Client: I have two sequences. The target is the periplasmic mercury ion-binding protein from Pseudomonadota, a bacterial protein that binds mercury ions: MARLPIFLALAFLVSPHAASAAERTVTLTVDNMYCEACPYMVKKAIEHVSGVSKVTVSFKDKTAVVVFDDAKAGVKDLTSAATNAGFPSALKS
The binder is a nanobody, numbered straight along its chain: EVQLVESGGGVVQPGGSLRLSCVASRITVSLRMMAWYRQTPGNQRDWLATITSSGYIIYADSVKGRFTVSRDNAKNTVYLQMNSLRPEDTALYYCRDLPSGYWGQGTLVTVSS

Structure prediction before any mutation:
Amino acid sequence: MARLPIFLALAFLVSPHAASAAERTVTLTVDNMYCEACPYMVKKAIEHVSGVSKVTVSFKDKTAVVVFDDAKAGVKDLTSAATNAGFPSALKS
Amino acid sequence: EVQLVESGGGVVQPGGSLRLSCVASRITVSLRMMAWYRQTPGNQRDWLATITSSGYIIYADSVKGRFTVSRDNAKNTVYLQMNSLRPEDTALYYCRDLPSGYWGQGTLVTVSS
């Protein structure tokens, strides 16, 4: 009878492991992008945060989409990096 | 209105160096995102570098390693140090206050033997 709970646990073990806790995607607002080079500057600033793997900046939408290892960095690290580079930034949610 | 005055341009041999200055009035450069551009005849102005209010600096790949931006907040001045100059660096050089979009009049740099 312990065999039935083990089978259920194995199935759900696969499901939880498919949702990696080490990788997270967030969207940030990014202000002060006045120029054609500004998206590049925002990208470079956020990429310097340890754990960031991908940054996609939209000049039109005034956003940055960031993929990162949430064991190495938090949202505040990302928004602070952009803000300290001169681009006030916050989590969009 | 924002006023920007570039200076320090001139004639220099290949491999030489120049330092350009951009003196601002009616803004405080340490509070502004400031940029350097250059223009050759018949072409659009090309972005070279930007310095943010926090002092973060980004360069275009074409000048990275040869050009350096700095500023002197007491003199309300942004600098462009140009090293290892090449004939293709010959252009009219402008600074720009990015929030206002205003340009200076430019300073001419000629690199020729």
Where on the target does it sit?

Consultant: On a mostly nonpolar patch. Target helices supply Ala37, Cys38, Tyr40, Met41, Lys44, Ala45, His48, Asn84 and Ala85, and loops supply Asn32, Tyr34, Cys35, Glu36, Gly86 and Phe87. All structures and binding outcomes here are computer estimates, not laboratory measurements.

Client: And which binder residues touch it?

Consultant: CDR2 does much of the work. Thr50 meets Met41, Thr52 and Ser54 hydrogen-bond to the backbone of Ala85 and Asn84, Tyr56 lies against Ala45 and Ala85, and Ile58 covers Tyr40, Met41 and Lys44. Met33 in CDR1 touches Phe87, framework Trp47 touches Ala37, and in CDR3 Leu98 meets Cys35 while Pro99 meets Tyr34. This design is the first template, and a mutation joins the template only if computed binding goes up.

Client: Round 1 is T50Q, in CDR2. What happens to the contact with Met41?

Consultant: Thr50 is a small side chain resting on that methionine. With Gln50, computed binding goes down, so the template stays. The model finds no placement it trusts, so the new contacts are unknown. Probably the longer side chain is hard to fit here.

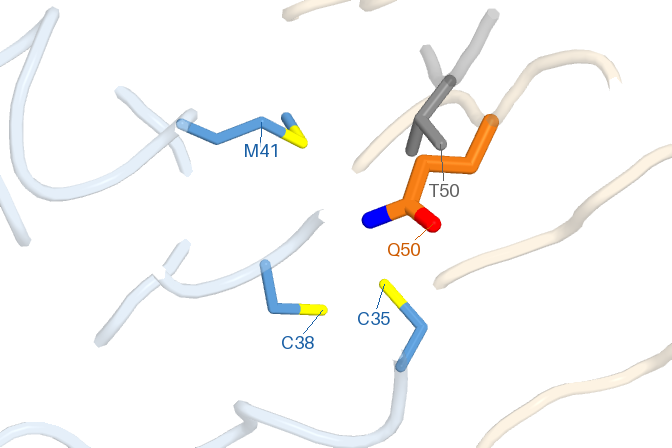
T50Q in close-up, with the old side chain in gray, the new one in orange and target residues Cys35, Cys38 and Met41 in blue. Throughout, dashed lines are the polar contacts of just the one model drawn; some don't hold up in repeat predictions, and the text doesn't count them.

Client: Round 2 moves to CDR3 with L98P. Leu98 sits on the target's Cys35. Does proline do the same job?

Consultant: Both side chains are nonpolar, but proline is smaller and more rigid. The mutant is less likely to bind, by the model, and Leu98 is kept. No reliable pose comes back, so the contacts can't say why.

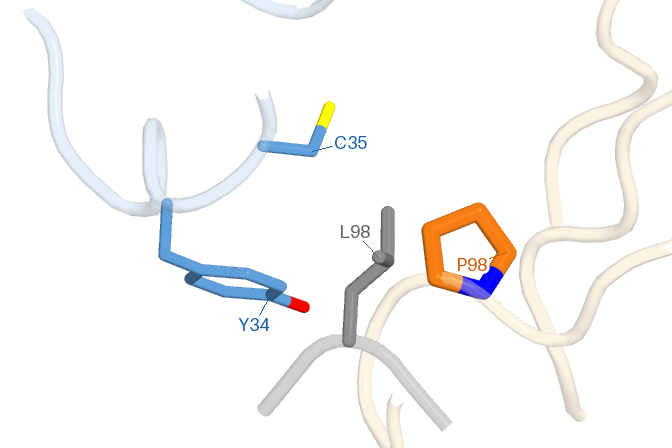
L98P beside target residues Tyr34 and Cys35.

Client: Round 3 is I58V, in CDR2. How much does one carbon matter where Ile58 covers Tyr40, Met41 and Lys44?

Consultant: Hardly at all: computed binding stays level, and the template keeps Ile58. Val58 still reaches Tyr40 and Met41 but loses Lys44, while the binder's Lys64 now lies near that lysine, like charge beside like. Valine is also branched and greasy, which likely explains the small effect.

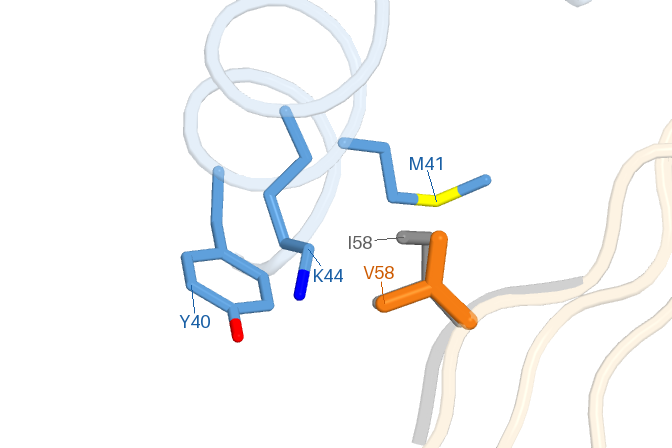
I58V beside target residues Tyr40, Met41 and Lys44.

Client: Round 4 is P99W, in CDR3. Pro99 touches Tyr34. What does a much larger side chain do there?

Consultant: Computed binding goes up, and Trp99 enters the template. It stays on Tyr34, where a broad aromatic surface probably suits another aromatic ring. Elsewhere, binder Asp61 forms a salt bridge with Lys44, Lys64 hydrogen-bonds to His48, and Leu98 adds Met41. In exchange, Thr52 loses its hydrogen bond to Ala85 and Ile58 lets go of Tyr40.

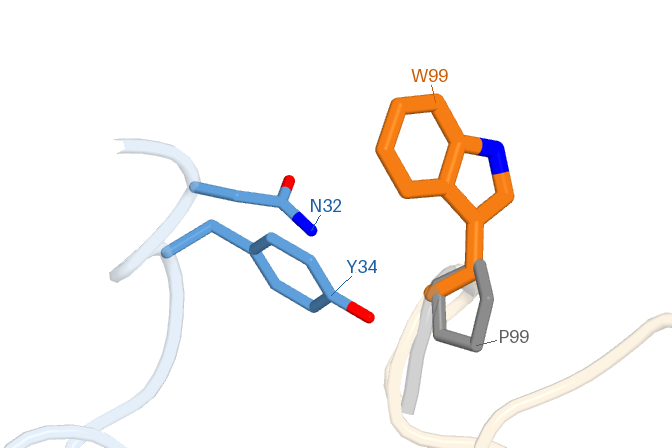
P99W, with the old binder laid onto the new pose, beside target residues Asn32 and Tyr34.

Client: Round 5 makes three mutations together: M33Y, T52Y and Y56S. What is at stake?

Consultant: In the new template, Met33 touches Tyr34 and Phe87, Thr52 touches Ala85, and Tyr56 touches Asn84 and Ala85. The trio is expected to hurt badly, and the template is unchanged. With no dependable pose, the blame can't be divided. Two bulky tyrosines may crowd the site, while Ser56 gives up an aromatic ring.

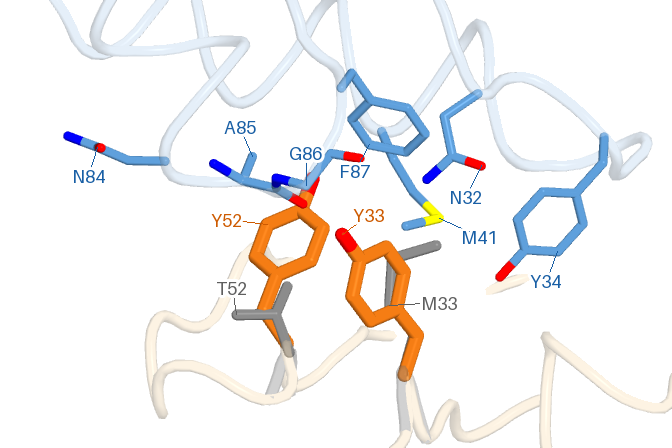
M33Y and T52Y, laid onto the earlier design's pose, beside target residues Asn32, Tyr34, Met41, Asn84, Ala85, Gly86 and Phe87.

Client: Round 6 repeats L98P, now with Trp99 next door. Does the neighbor change the answer?

Consultant: Leu98 now touches both Cys35 and Met41, so there is more to lose. Again the proline version is less likely to bind, by the model, and leucine remains. The model can't place it with confidence, and the cause stays open.

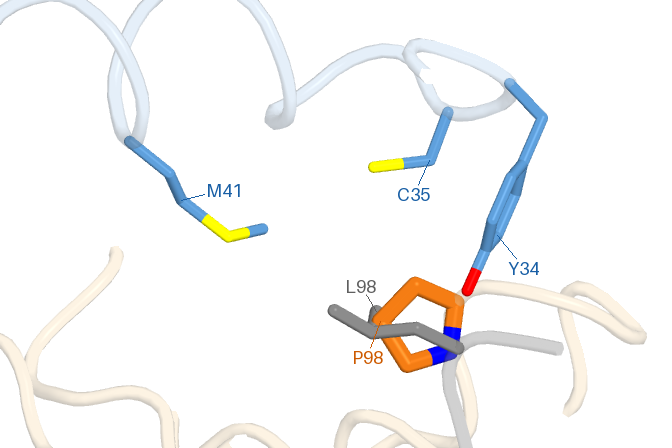
L98P in the Trp99 background, beside target residues Tyr34, Cys35 and Met41.

Client: Round 7 is S54T, in CDR2. Ser54 has only a marginal contact with Asn84 in this template. Does an extra methyl group help?

Consultant: It makes no real difference to computed binding, so Ser54 stays. Thr54 does hydrogen-bond to the backbone of Asn84, and the target's Glu36 gains two partners: a hydrogen bond from Tyr37 and a salt bridge from Arg96. Why these additions bring no predicted gain isn't clear from the contacts.

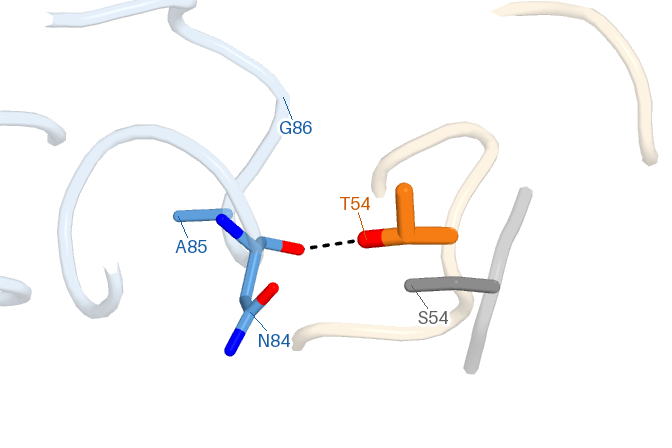
S54T beside target residues Asn84, Ala85 and Gly86.

Client: Round 8 tries S54V at the same spot. That removes the hydroxyl altogether. Is it missed?

Consultant: Apparently not. The prediction is again a tie, and the template holds. Val54 rests on Ala85, a nonpolar pairing, and Thr52 recovers its hydrogen bond to that residue's backbone. The same two contacts to Glu36 appear as with threonine. Since serine, threonine and valine score alike here, this edge position looks tolerant of small side chains.

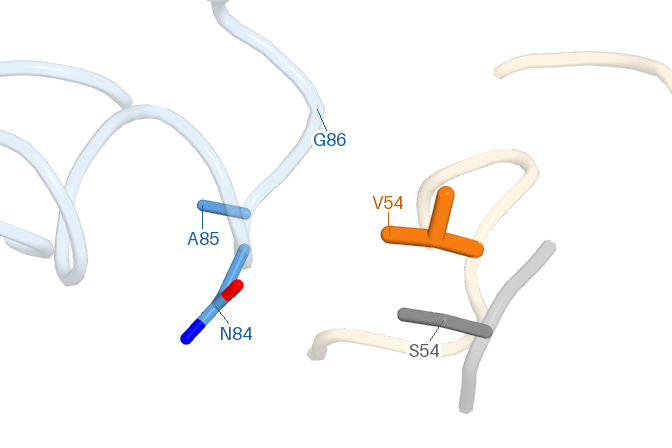
S54V beside target residues Asn84, Ala85 and Gly86.

Client: Round 9 returns to CDR3 with L98F. Leu98 touches Cys35 and Met41. Could an aromatic ring cover them better?

Consultant: Computed binding goes down sharply, and Leu98 keeps its place. The model offers no pose worth reading. A ring is bulkier than leucine, so lack of room is a reasonable guess.

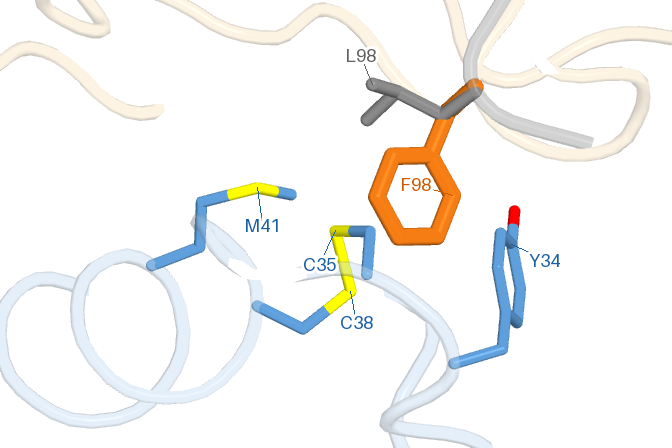
L98F, laid onto the earlier design's pose, beside target residues Tyr34, Cys35, Cys38 and Met41.

Client: Round 10 is T52L, in CDR2. Thr52 lies against Ala85. Would a greasier residue hold it more firmly?

Consultant: Far from it: the mutation is expected to hurt a great deal, and Thr52 stays. No pose is reliable enough to show new contacts. Leucine is larger and can't hydrogen-bond through its side chain, and either change could be the problem.

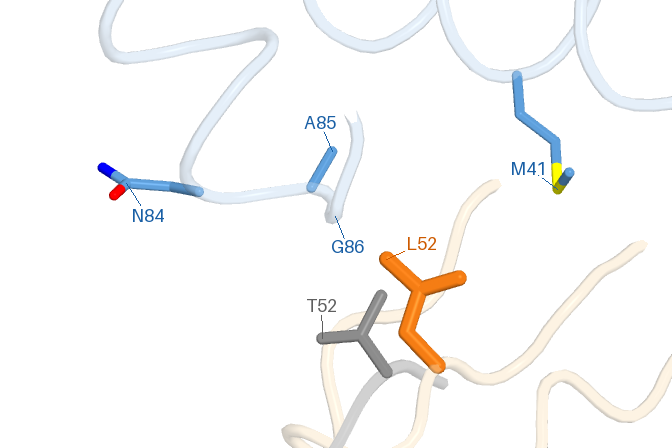
T52L beside target residues Met41, Asn84, Ala85 and Gly86.

Client: Round 11 combines S54T, Y56F and I58V. Two of those have already been tried alone. What do the three old residues touch now?

Consultant: Ser54 just reaches Asn84, Tyr56 covers Asn84 and Ala85, and Ile58 covers Met41, Lys44 and Ala85. Together the mutations make the design more likely to bind, by the model, and all three join the template. The binder shifts on the target. Thr54 now touches Asn84 and Ala85 and hydrogen-bonds to their backbone, Phe56 lies on Ala45 and Ala85, and Val58 meets Tyr40 and Met41.

Client: Which one earns the credit?

Consultant: None can be singled out. S54T and I58V each made no difference alone, though in earlier templates, and Y56F is never tested by itself. There are losses too: Asp61 trades its salt bridge with Lys44 for a hydrogen bond to Tyr40, Lys64 drops His48, and Trp47 drops Met41. Thr52 regains its hydrogen bond to the backbone of Ala85.

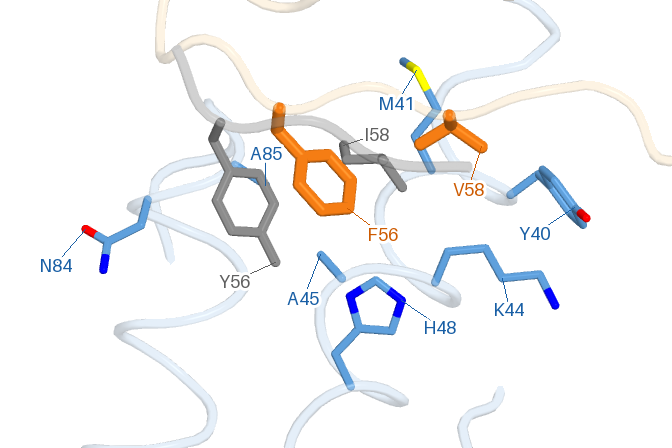
Y56F and I58V beside target residues Tyr40, Met41, Lys44, Ala45, His48, Asn84 and Ala85.

Client: Round 12 brings back L98P, in this shifted template. Leu98 now touches only Cys35. Same result as before?

Consultant: No, the reverse. Computed binding goes up by a wide margin, and Pro98 enters the template. It touches Tyr34 and Cys35. Met33 gains a contact with Cys35 and a hydrogen bond from its own backbone to Tyr34, and Phe56 adds Met41. The same mutation fails in two earlier templates, so its value seems to depend on the surrounding residues and pose. The contacts don't show exactly how.

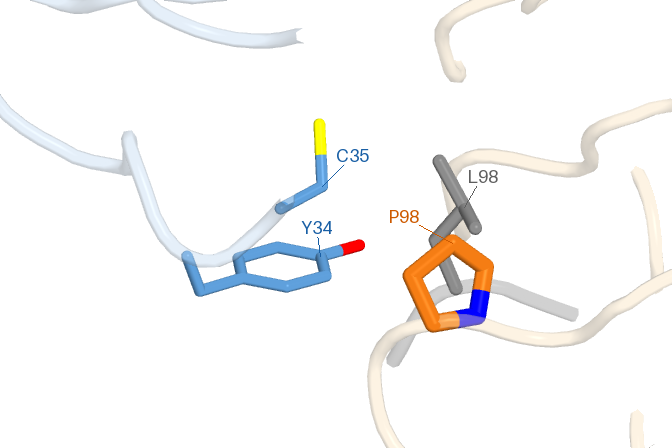
L98P in the template with Thr54, Phe56 and Val58, beside target residues Tyr34 and Cys35.

Client: Round 13 is P98F. Pro98 touches Tyr34 and Cys35. Can phenylalanine cover more?

Consultant: It does, and computed binding still drops steeply, so Pro98 stays. Phe98 keeps both contacts and adds Glu36, but Met33 loses its backbone hydrogen bond to Tyr34 and its contact with Cys35, and Thr52 comes away from Ala85. The larger ring probably disturbs its neighbors more than its own contacts repay.

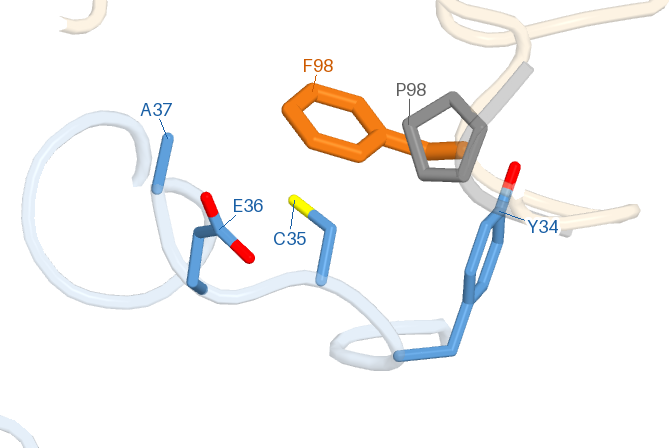
P98F beside target residues Tyr34, Cys35, Glu36 and Ala37.

Client: Round 14 changes three CDR2 positions: T54A, F56L and V58P. What do they hold at present?

Consultant: Thr54 holds Asn84 and Ala85, Phe56 covers Met41, Ala45 and Ala85, and Val58 covers Tyr40, Met41 and Lys44. The triple mutant is far less likely to bind, by the model, and the template stands. No trustworthy pose separates the three. All of them trim or reshape side chains that touch the target, which may be enough.

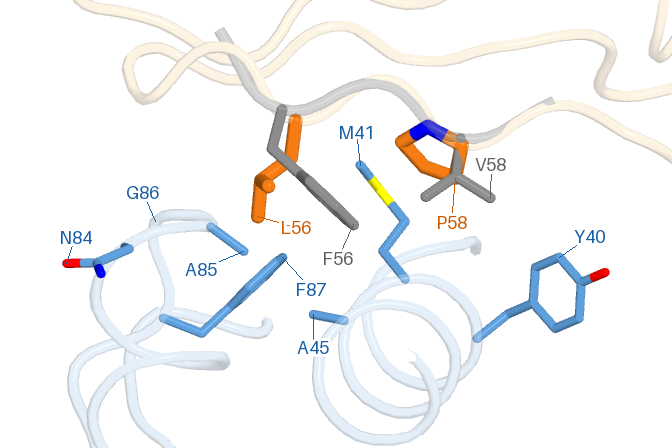
F56L and V58P, laid onto the earlier design's pose, beside target residues Tyr40, Met41, Ala45, Asn84, Ala85, Gly86 and Phe87.

Client: Round 15 is another trio: M33V, T50M and T54Y. Which contacts does it put at risk?

Consultant: Met33 touches Tyr34, Cys35, Cys38 and Phe87, Thr50 touches Met41, and Thr54 holds Asn84 and Ala85. The set is expected to hurt severely, and nothing is carried forward. The model gives no usable pose. Valine is shorter than Met33, while the other two replacements are much larger than threonine, so a poor fit is plausible, though no single change can be blamed.

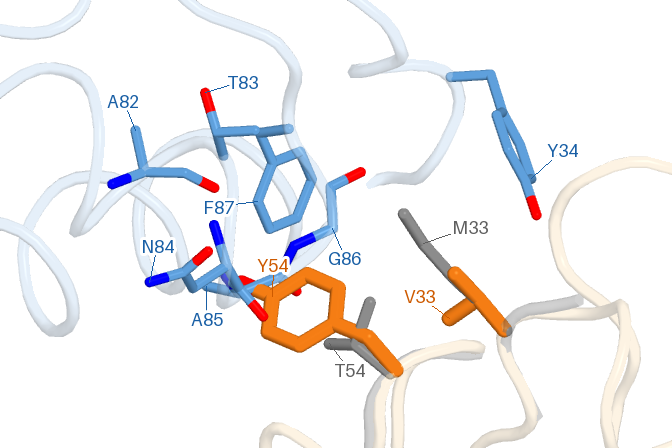
M33V and T54Y, laid onto the earlier design's pose, beside target residues Tyr34, Ala82, Thr83, Asn84, Ala85, Gly86 and Phe87.

Client: Round 16 is T52A alone. Thr52 touches Ala85 and Phe87 and hydrogen-bonds to the backbone of Ala85. How much of that matters?

Consultant: Enough that computed binding goes down without it, and Thr52 remains. Ala52 makes only slight contact with Met41 and Ala85, and Phe56 reaching Lys44 doesn't make up for it. Alanine has no hydroxyl, so the lost hydrogen bond is a likely part of the cost.

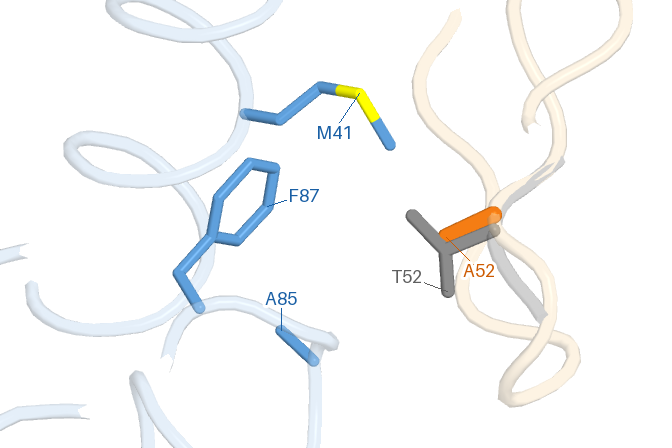
T52A beside target residues Met41, Ala85 and Phe87.

Client: Round 17 combines M33V, F56D and V58W. What is there to lose?

Consultant: Met33's contacts with Tyr34, Cys35, Cys38 and Phe87, Phe56's with Met41, Ala45 and Ala85, and Val58's with Tyr40, Met41 and Lys44. Computed binding falls heavily, and the template is kept. The pose is too uncertain to interpret. A charged Asp56 among nonpolar neighbors is an obvious suspect, but the round doesn't isolate it.

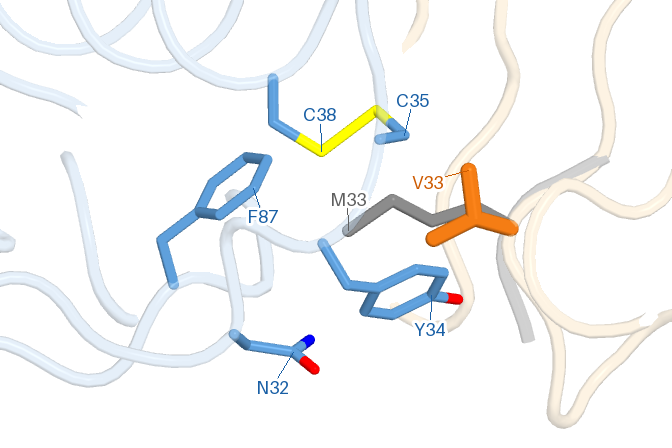
M33V, laid onto the earlier design's pose, beside target residues Asn32, Tyr34, Cys35, Cys38 and Phe87.

Client: So which design comes out on top?

Consultant: The round 12 template, which carries S54T, Y56F, I58V, L98P and P99W. It is far more likely to bind than the starting design, by the model, and its predicted interface is confident.
Final design: EVQLVESGGGVVQPGGSLRLSCVASRITVSLRMMAWYRQTPGNQRDWLATITSTGFIVYADSVKGRFTVSRDNAKNTVYLQMNSLRPEDTALYYCRDPWSGYWGQGTLVTVSS

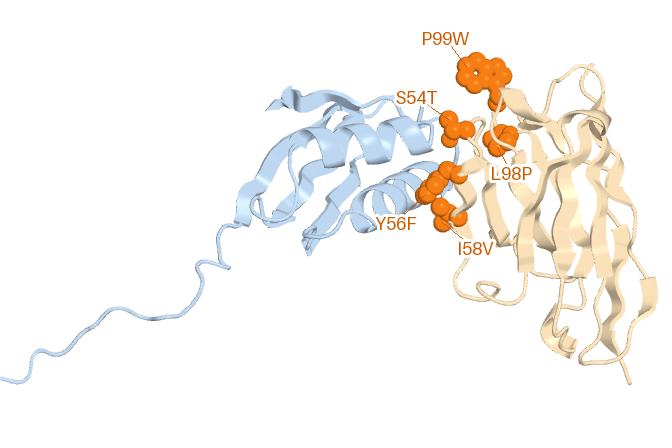
The whole final complex, with the target in pale blue, the binder in pale orange and the side chains that differ from the start as orange spheres.

Client: What does this target want from a binder?

Consultant: The predictions favor a snug, mostly nonpolar surface with a few well-placed hydrogen bonds. Position 99 favors a broad aromatic: tryptophan on Tyr34 is the clearest single gain. Position 52 favors threonine, small and able to hydrogen-bond to the backbone of Ala85; alanine and leucine each lose alone. Position 50 favors threonine over glutamine beside Met41.

Client: And the positions where the evidence is mixed?

Consultant: Position 98 depends on context. Leucine is better in the earlier templates and proline in the final one, while phenylalanine does badly in both settings. Position 58 accepts isoleucine or valine about equally, at least in the starting design, and position 54 tolerates small side chains. Phenylalanine at 56 suits Met41, Ala45 and Ala85, but its benefit is never isolated. Met33 touches much of the loop surface, yet it is only ever replaced within groups that fail, so its importance is likely rather than shown.

Client: What should I avoid?

Consultant: Avoid bulk at 98, and avoid losing the hydroxyl at 52. Be wary of a charge at 56, or of proline or tryptophan at 58, which appear only in failing groups. And retest a rejected mutation once its surroundings change: L98P goes from a predicted loss to a large predicted gain.